# Mutating a nanobody against a bacterial nuclear transport factor 2 family protein

The starting design is a nanobody that lays its CDR3 across the strands and helices of a bacterial nuclear transport factor 2 family protein.

Target: MKSNKELVTAFAKTWNNLDSSFIRDLLDPDFHYASQWVLDEIKNKEDYLSYLDKKLQAISNSGTRLIAELGEHENKYCLVLNQIQNGRANKVTFLIETKNGKLLRADTCMIPDPKEIKMLNIIPK

Starting nanobody: QVQLVESGGGLVQAGGSLRLSCAASGFTVSTGGMHWYRQAPGKEREWVAAIFGSGGSTHYADSVKGRFTISRDNAKNTVYLQMNSLKPEDTAVYYCNVAMDSPTAIFADYWGQGTQVTVSS

Backbone model:
């Protein structure tokens, strides 16, 4: 059974390699994805992987560069995602919930601000 | 094309009130995460308030809780920041921001030009 840190690390590798295979077998069947700005949530693993694969491919084709770095917020592991597009860097917080060795939920968030995340200086490849 | 235009800034005495407006075009305000940020001279830009989703969930920085209220009027495609009990420490350029899903990135965000708020003692 993978630890919470190992599960979050696998998600970081997904972003850093633009490859969902790192998390495919780690997602709970009822995996839930949301962002703080979108009403419609994705409420299962298959729909999330379909969404994610399309997004990862589009990011790869666009030349947008991503760097996912491990951090901590409220004693839980999370990610800060740094996207670099047209020479500009933007950061968001990526909050992750885990249960029983599976990824249960992820949220893309402007709040908490990435500047408030305790960074662990770990960028898994 | 997404545009955000702030208005309503000005000079006010400590203890006073102002209402900032952020008029949006090129998208519907209920489909993005709408935020207010501020930047005082020589300081980093800091988050102030946010309103998310169709339900209009609101969030505030600790420094403004109880004094500031974010709201939105979907018919006017406009977000407001009601600022009460203003302090000299609230002096800053206030920026409106929207964050939304992007087909080619994790997200896209857009910023207004800012509106100056000056609170005199």
């Amino acid at each position: 059974m993978k630890s919470n840190k190992e599960l979050v690390t696998a998600f970081a590798k997904t972003w850093n390699n633009l490859d969902s295979s790192f998390i495919r077998d780690l997602l709970d069947p009822d995996f839930h994805y949301a962002s703080q700005w979108v009403l419609d949530e994705i409420k299962n693993k298959e729909d999330y992987l379909s969404y994610l694969d399309k997004k990862l491919q589009a990011i790869s084709n666009s030349g947008t560069r991503l760097i996912a770095e491990l951090g901590e917020h409220e004693n839980k592991y999370c990610l800060v995602l740094n996207q670099i597009q047209n020479g500009r860097a933007n950061k968001v917080t990526f909050l992750i919930e885990t249960k029983n060795g599976k990824l249960l939920r992820a949220d893309t968030c402007m709040i908490p601000d990435p500047k408030e995340i305790k960074m662990l200086n770990i960028i898994p490849k | 094309q997404v545009q955000l235009v702030e208005s309503g800034g000005g000079l006010v005495q400590a203890g006073g009130s102002l209402r900032l407006s952020c008029a949006a075009s090129g998208f519907t305000v209920s489909t993005g995460g709408m935020h207010w940020y501020r930047q005082a001279p020589g300081k980093e830009r800091e988050w102030v308030a946010a309103i998310f989703g169709s339900g209009g969930s609101t969030h505030y920085a600790d420094s403004v809780k109880g004094r500031f209220t974010i709201s939105r009027d979907n018919a006017k495609n406009t977000v407001y920041l009601q600022m009460n009990s203003l302090k000299p420490e609230d002096t800053a350029v206030y920026y409106c921001n929207v964050a939304m899903d992007s087909p080619t990135a994790i997200f896209a965000d857009y910023w207004g030009q800012g509106t100056q708020v000056t609170v005199s003692s």

Numbering is sequential along each chain, with no antibody scheme. In CDR3, I106 sits against target W15, L66 and L81, F107 lies on target W37 and V92, and D101 forms a salt bridge with target K55. Elsewhere, binder H35, W47 and F52 touch target M110, I111 and Q36, respectively.

All structures and outcomes here are model predictions, with nothing measured in an assay. Each step mutates the running best, and only improvements carry forward.

## Step 1

H35K/D101P/A105F scores below the start. Binder K35 adds contact with target W37, and F105 with target T64, Q83 and Q85. However, P101 trades a salt bridge to target K55 and a hydrogen bond to target Y51 for contact with target V38, which may outweigh those gains.

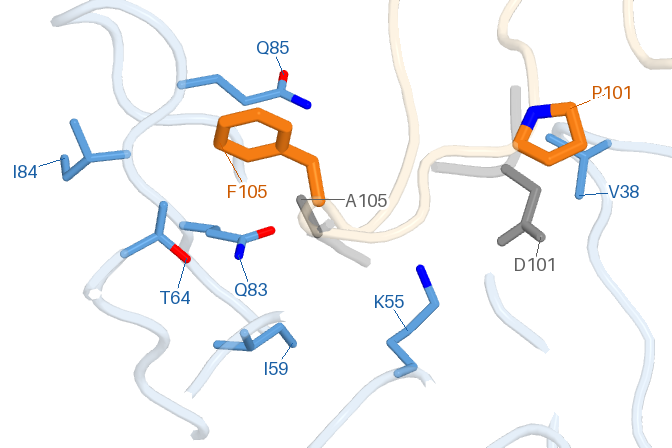
A105F and D101P near target V38, K55 and Q85, with old side chains gray, new ones orange and target residues blue. Only one of the repeated predictions is pictured each time, with dashes for its possible hydrogen bonds; some don't hold up in repeat predictions, and the text doesn't count them.

## Step 2

G33L/F52N/M100E is predicted to weaken binding. In CDR1, L33 rests on target Q36 and W37, while E100, like the methionine, hardly reaches the target. In CDR2, N52 gives up most of the ring's contact with target Q36, a plausible cost.

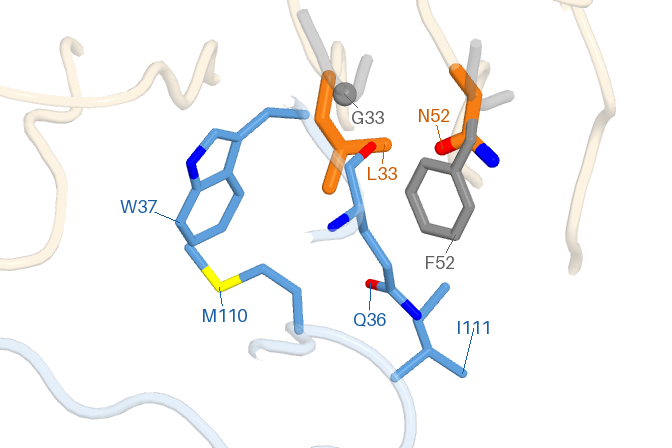
G33L and F52N beside target Q36 and W37.

## Step 3

With A99L/F107N/D109N, the modelled interaction gets weaker. L99 keeps alanine's partners and N109 stays peripheral. N107 adds a hydrogen bond to target Q83 but leaves target N90, K91 and V92, suggesting that a small amide poorly replaces a broad nonpolar ring.

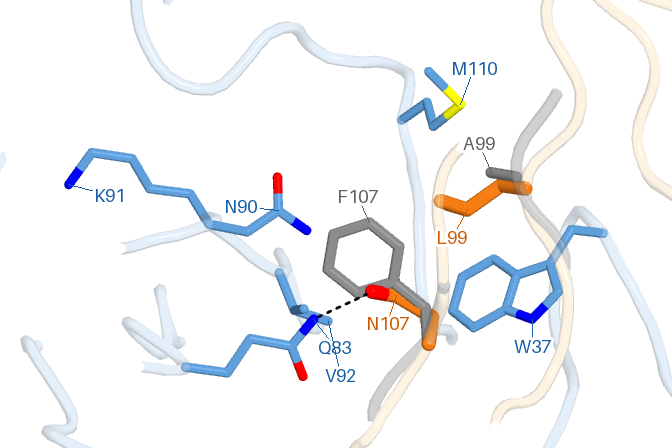
F107N and A99L near target W37, Q83 and V92.

## Step 4

H35K/I51Y/D101P is predicted to strengthen binding and becomes the running best. Binder K35 now forms a salt bridge with target D113 and hydrogen-bonds to the target M110 backbone. Framework Y37 and W47 gain hydrogen bonds to target D113 and E116, respectively.

This polar network probably drives the gain. It is absent in step 1, which also has K35 and P101, so context matters, although binder Y51 itself only grazes target M110.

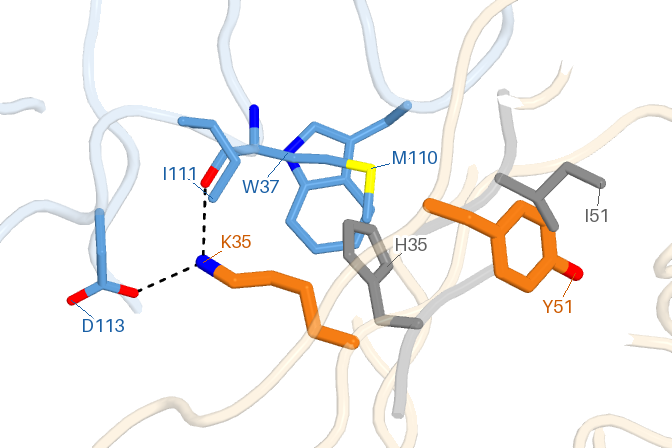
H35K and I51Y near target M110 and D113.

## Step 5

K35H/F107E/D109Q scores far below the running best. The pose shifts, and binder H35, Y37 and W47 lose their links to target D113. E107 leaves target V92, and Q109 lacks aspartate's salt bridge to target R88. Breaking the polar network while charging a nonpolar contact could explain the drop.

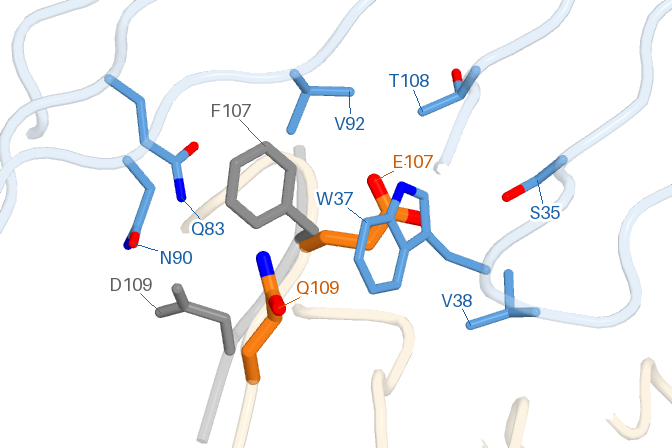
F107E and D109Q near target W37, N90 and V92.

## Step 6

A105F/D109Q is a better predicted binder and carries forward. F105 covers target T64, Q83 and Q85, where alanine reached only Q83. Q109 gives up the target R88 salt bridge but gains hydrogen bonds involving target Q85 and K91. Both mutations appeared in poorer designs earlier, so a combination's failure need not condemn each member.

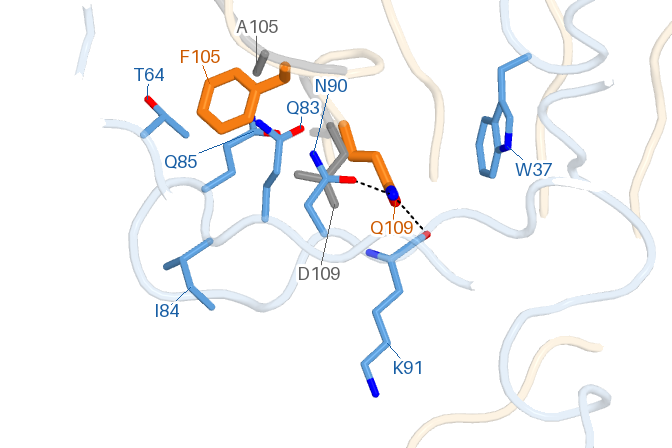
A105F and D109Q near target T64, Q85 and N90.

## Step 7

G33A/F52P is predicted to diminish binding. Binder A33 fits more closely against target W37 and M110. P52, though, nearly abandons the patch of target Q36, M110 and I111 that phenylalanine covered, probably because proline lacks the reach.

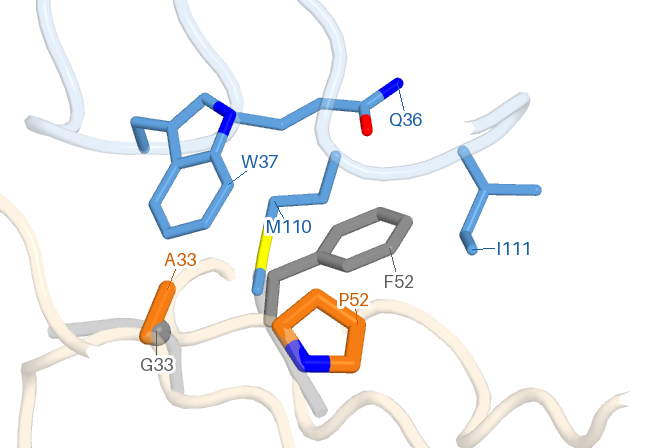
F52P and G33A near target Q36, M110 and I111.

## Step 8

The modelled interaction weakens with F52H/A108V. H52 hydrogen-bonds to target Q36 but loses target I111, while V108 picks up target Q85. Binder I106 also loses target V92. The new polar bonding may not repay the lost nonpolar contact.

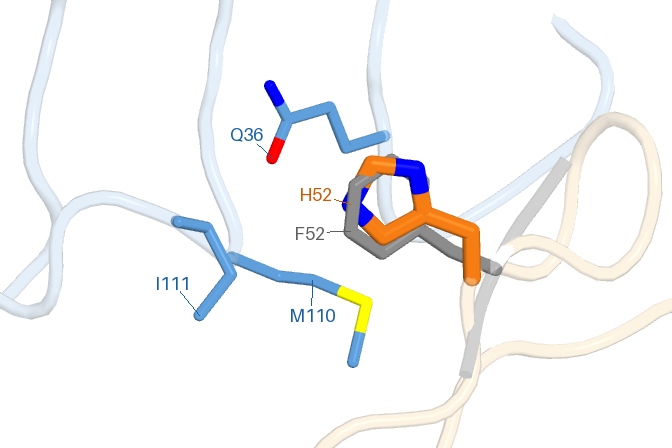
F52H beside target Q36, M110 and I111.

## Step 9

K35H/I106P/F107E is a much poorer predicted binder. The pose shifts and the target D113 network breaks again. P106 withdraws from target W15, L66 and L81 and, lacking a backbone NH, loses the bond to target Q83. E107's new salt bridge with target K55 does not rescue the design.

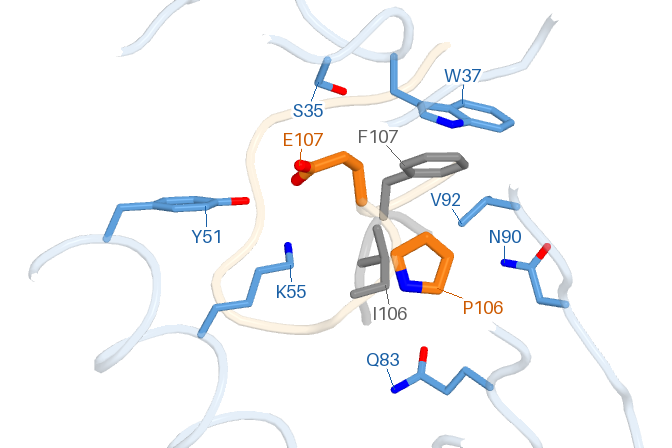
I106P and F107E near target K55, Q83 and V92.

## Step 10

K35H/F105Q/F107E is predicted to weaken binding sharply. Q105 replaces the ring's broad contact with a hydrogen bond to target Q85, and E107 bonds to target S35 but leaves target V92. The pose shifts and the target D113 links go. K35H and F107E have come together each time, so their costs cannot be separated.

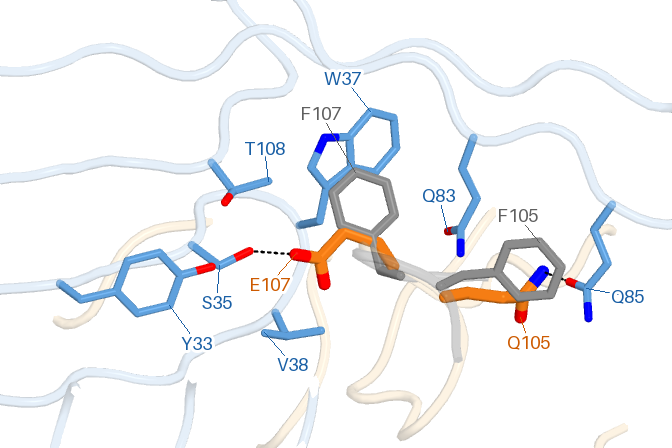
F107E and F105Q near target S35, W37 and Q85.

## Step 11

S57R/T104S/Q109L is predicted to boost binding and becomes the running best. L109 exchanges glutamine's hydrogen bonds for a place against target W37, while still touching target N90. S104 makes backbone hydrogen bonds with target S62 and T64, and R57, like the serine, has no lasting contact.

Binder G33, G53 and S54 also gain bonds to the target backbone from S35 to W37. Better seating along this stretch may matter as much as any one side chain.

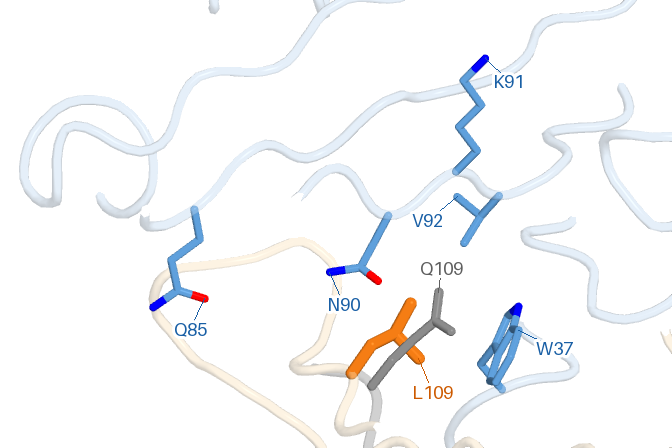
Q109L near target W37 and N90.

## Step 12

With K35R/S54R/P103D, the modelled interaction gets much weaker. Binder R35 keeps the target D113 salt bridge but loses the target M110 backbone bond. R54 loses serine's bond to the target S35 backbone, and D103 remains marginal. Both lost bonds may depend on side-chain geometry that arginine cannot match.

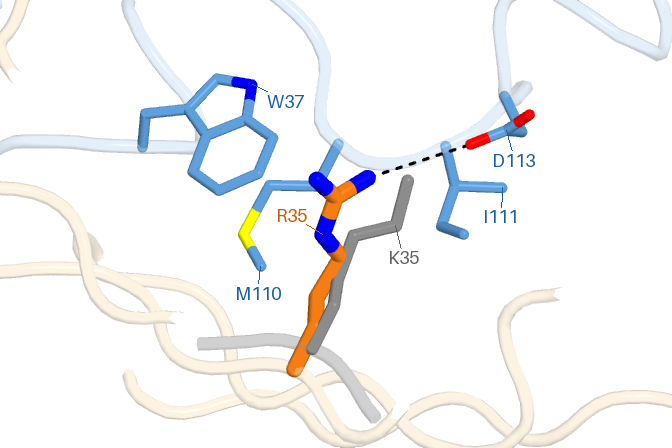
K35R beside target M110 and D113.

## Step 13

F52L/S104G/F107L leaves predicted binding about the same, so the running best stays. L52 retains target Q36 and M110, L107 retains target W37 and V38, and G104 keeps serine's backbone bonds. Although contacts with target I111, V92 and T108 go, leucine seems to supply enough nonpolar bulk at both sites.

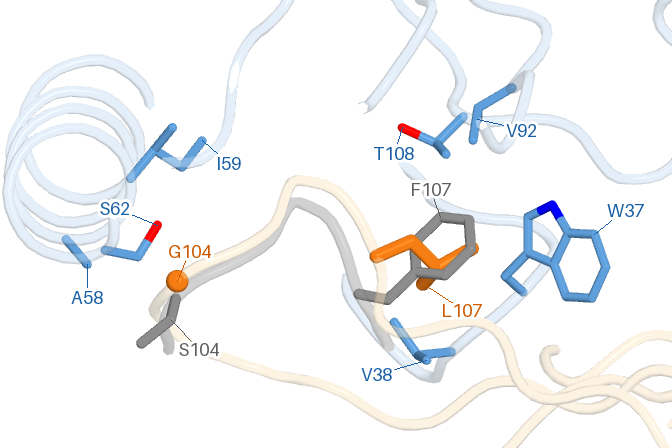
F107L and S104G near target W37, S62 and V92.

## Step 14

G53N/A99S/S102I scores well below the running best. N53 touches target L39 but loses glycine's backbone bond to target Q36, and I102 loses serine's to target K55. S99 gains a bond to the target W37 backbone, yet two framework hydrogen bonds disappear. Larger side chains may disturb these close backbone approaches.

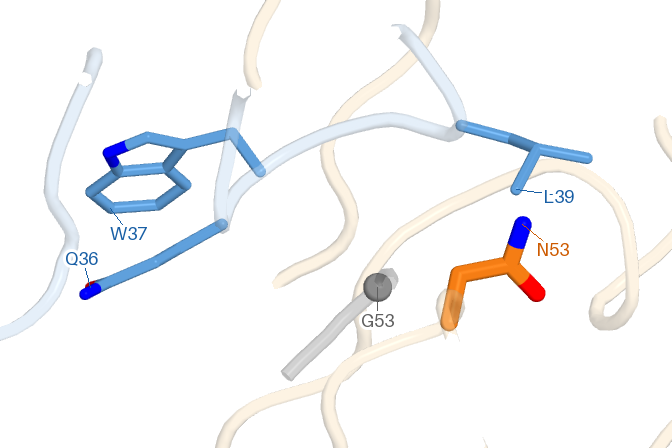
G53N near target Q36 and L39.

## Step 15

F52Y/A99L/I106S is a far poorer predicted binder. No reliable pose emerges, so there are no new contacts to interpret. Serine probably cannot fill isoleucine's place against target L66 and L81, but added bulk at binder positions 52 and 99 could also contribute.

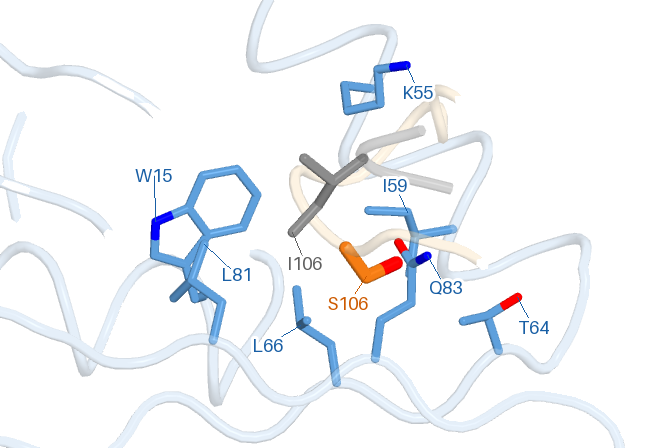
I106S laid onto the earlier design's pose, near target W15, L66 and L81.

## Step 16

K35H/F52I/F107Y is predicted to diminish binding greatly. I52 moves over to target V38 and L39, while Y107 keeps target W37 and T108 but loses V38 and V92. The target D113 network collapses even without E107, which points toward binder K35 as its anchor without isolating it.

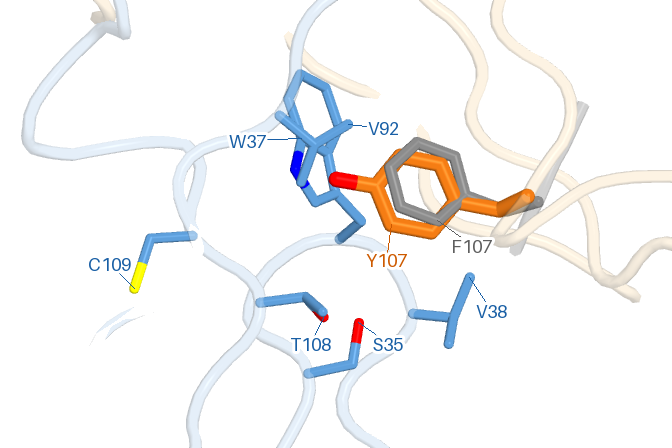
F107Y near target W37, V92 and T108.

## Step 17

A50E/S54T/N97D scores far lower than the running best. The model cannot place it confidently, so any explanation is tentative. Binder A50 sat against target I111, an awkward spot for a larger, charged residue. Both new acids might also be repelled by nearby target D113.

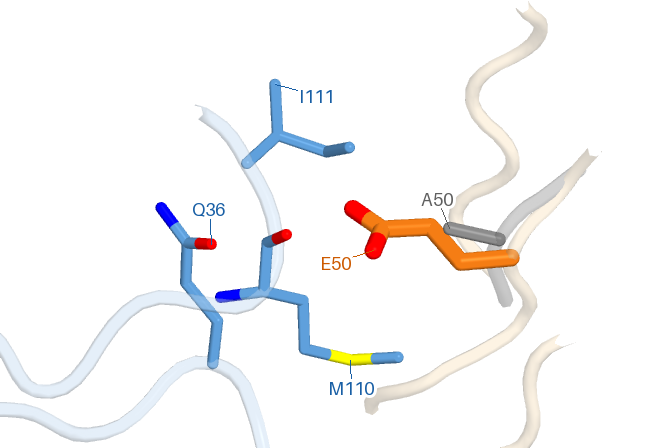
A50E laid onto the earlier design's pose, near target M110 and I111.

## Step 18

The modelled interaction becomes much weaker with G33N/K35R. N33 bonds to the target Q36 backbone, but glycine's bond to target W37 is lost. Binder R35 makes neither of lysine's polar links, and framework E44 loses its salt bridge to target K115. Together with step 12, this suggests that positive charge alone is insufficient at position 35.

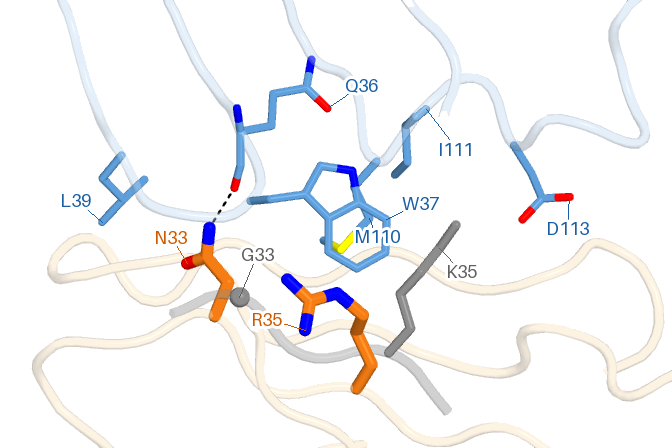
K35R and G33N near target Q36, W37 and D113.

## What the predictions favor

The overall best comes from step 11 and is a far better predicted binder than the start, with a confidently modelled interface. It carries H35K/I51Y/S57R/D101P/T104S/A105F/Q109L.

Final nanobody: QVQLVESGGGLVQAGGSLRLSCAASGFTVSTGGMKWYRQAPGKEREWVAAYFGSGGRTHYADSVKGRFTISRDNAKNTVYLQMNSLKPEDTAVYYCNVAMPSPSFIFALYWGQGTQVTVSS

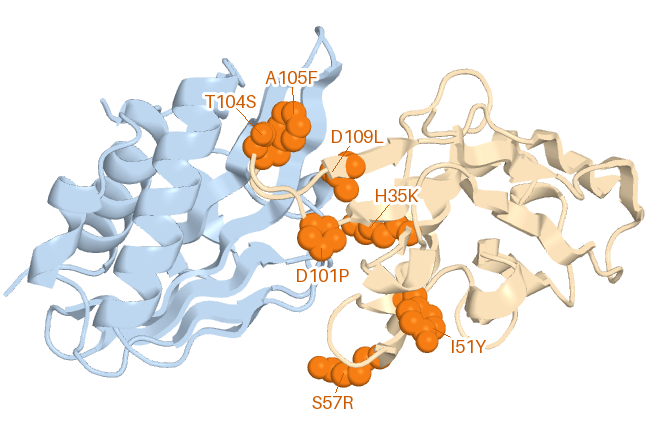
The whole final complex, with the target pale blue, the binder pale orange and side chains that differ from the start as orange spheres.

Every step changes several residues, so these preferences are inferences. Around target M110 and D113, the predictions favor lysine at binder position 35, supported by framework Y37 and W47. Every move from that lysine to histidine or arginine accompanies a large predicted loss.

In CDR3, they favor nonpolar side chains: F105 over target T64, Q83 and Q85, I106 against target L66 and L81, and F107 and L109 on target W37. In CDR2, F52 covers target Q36, M110 and I111. Leucine appears tolerable at binder positions 52 and 107.

Small residues seem to suit the binder's close approaches: G33, G53 and S54 along target S35 to W37, A50 against target I111, and S102 and S104 near target K55 and S62. The predictions argue against crowding these sites, putting proline or serine at 106, or making 107 polar or charged, even when that adds a hydrogen bond or salt bridge.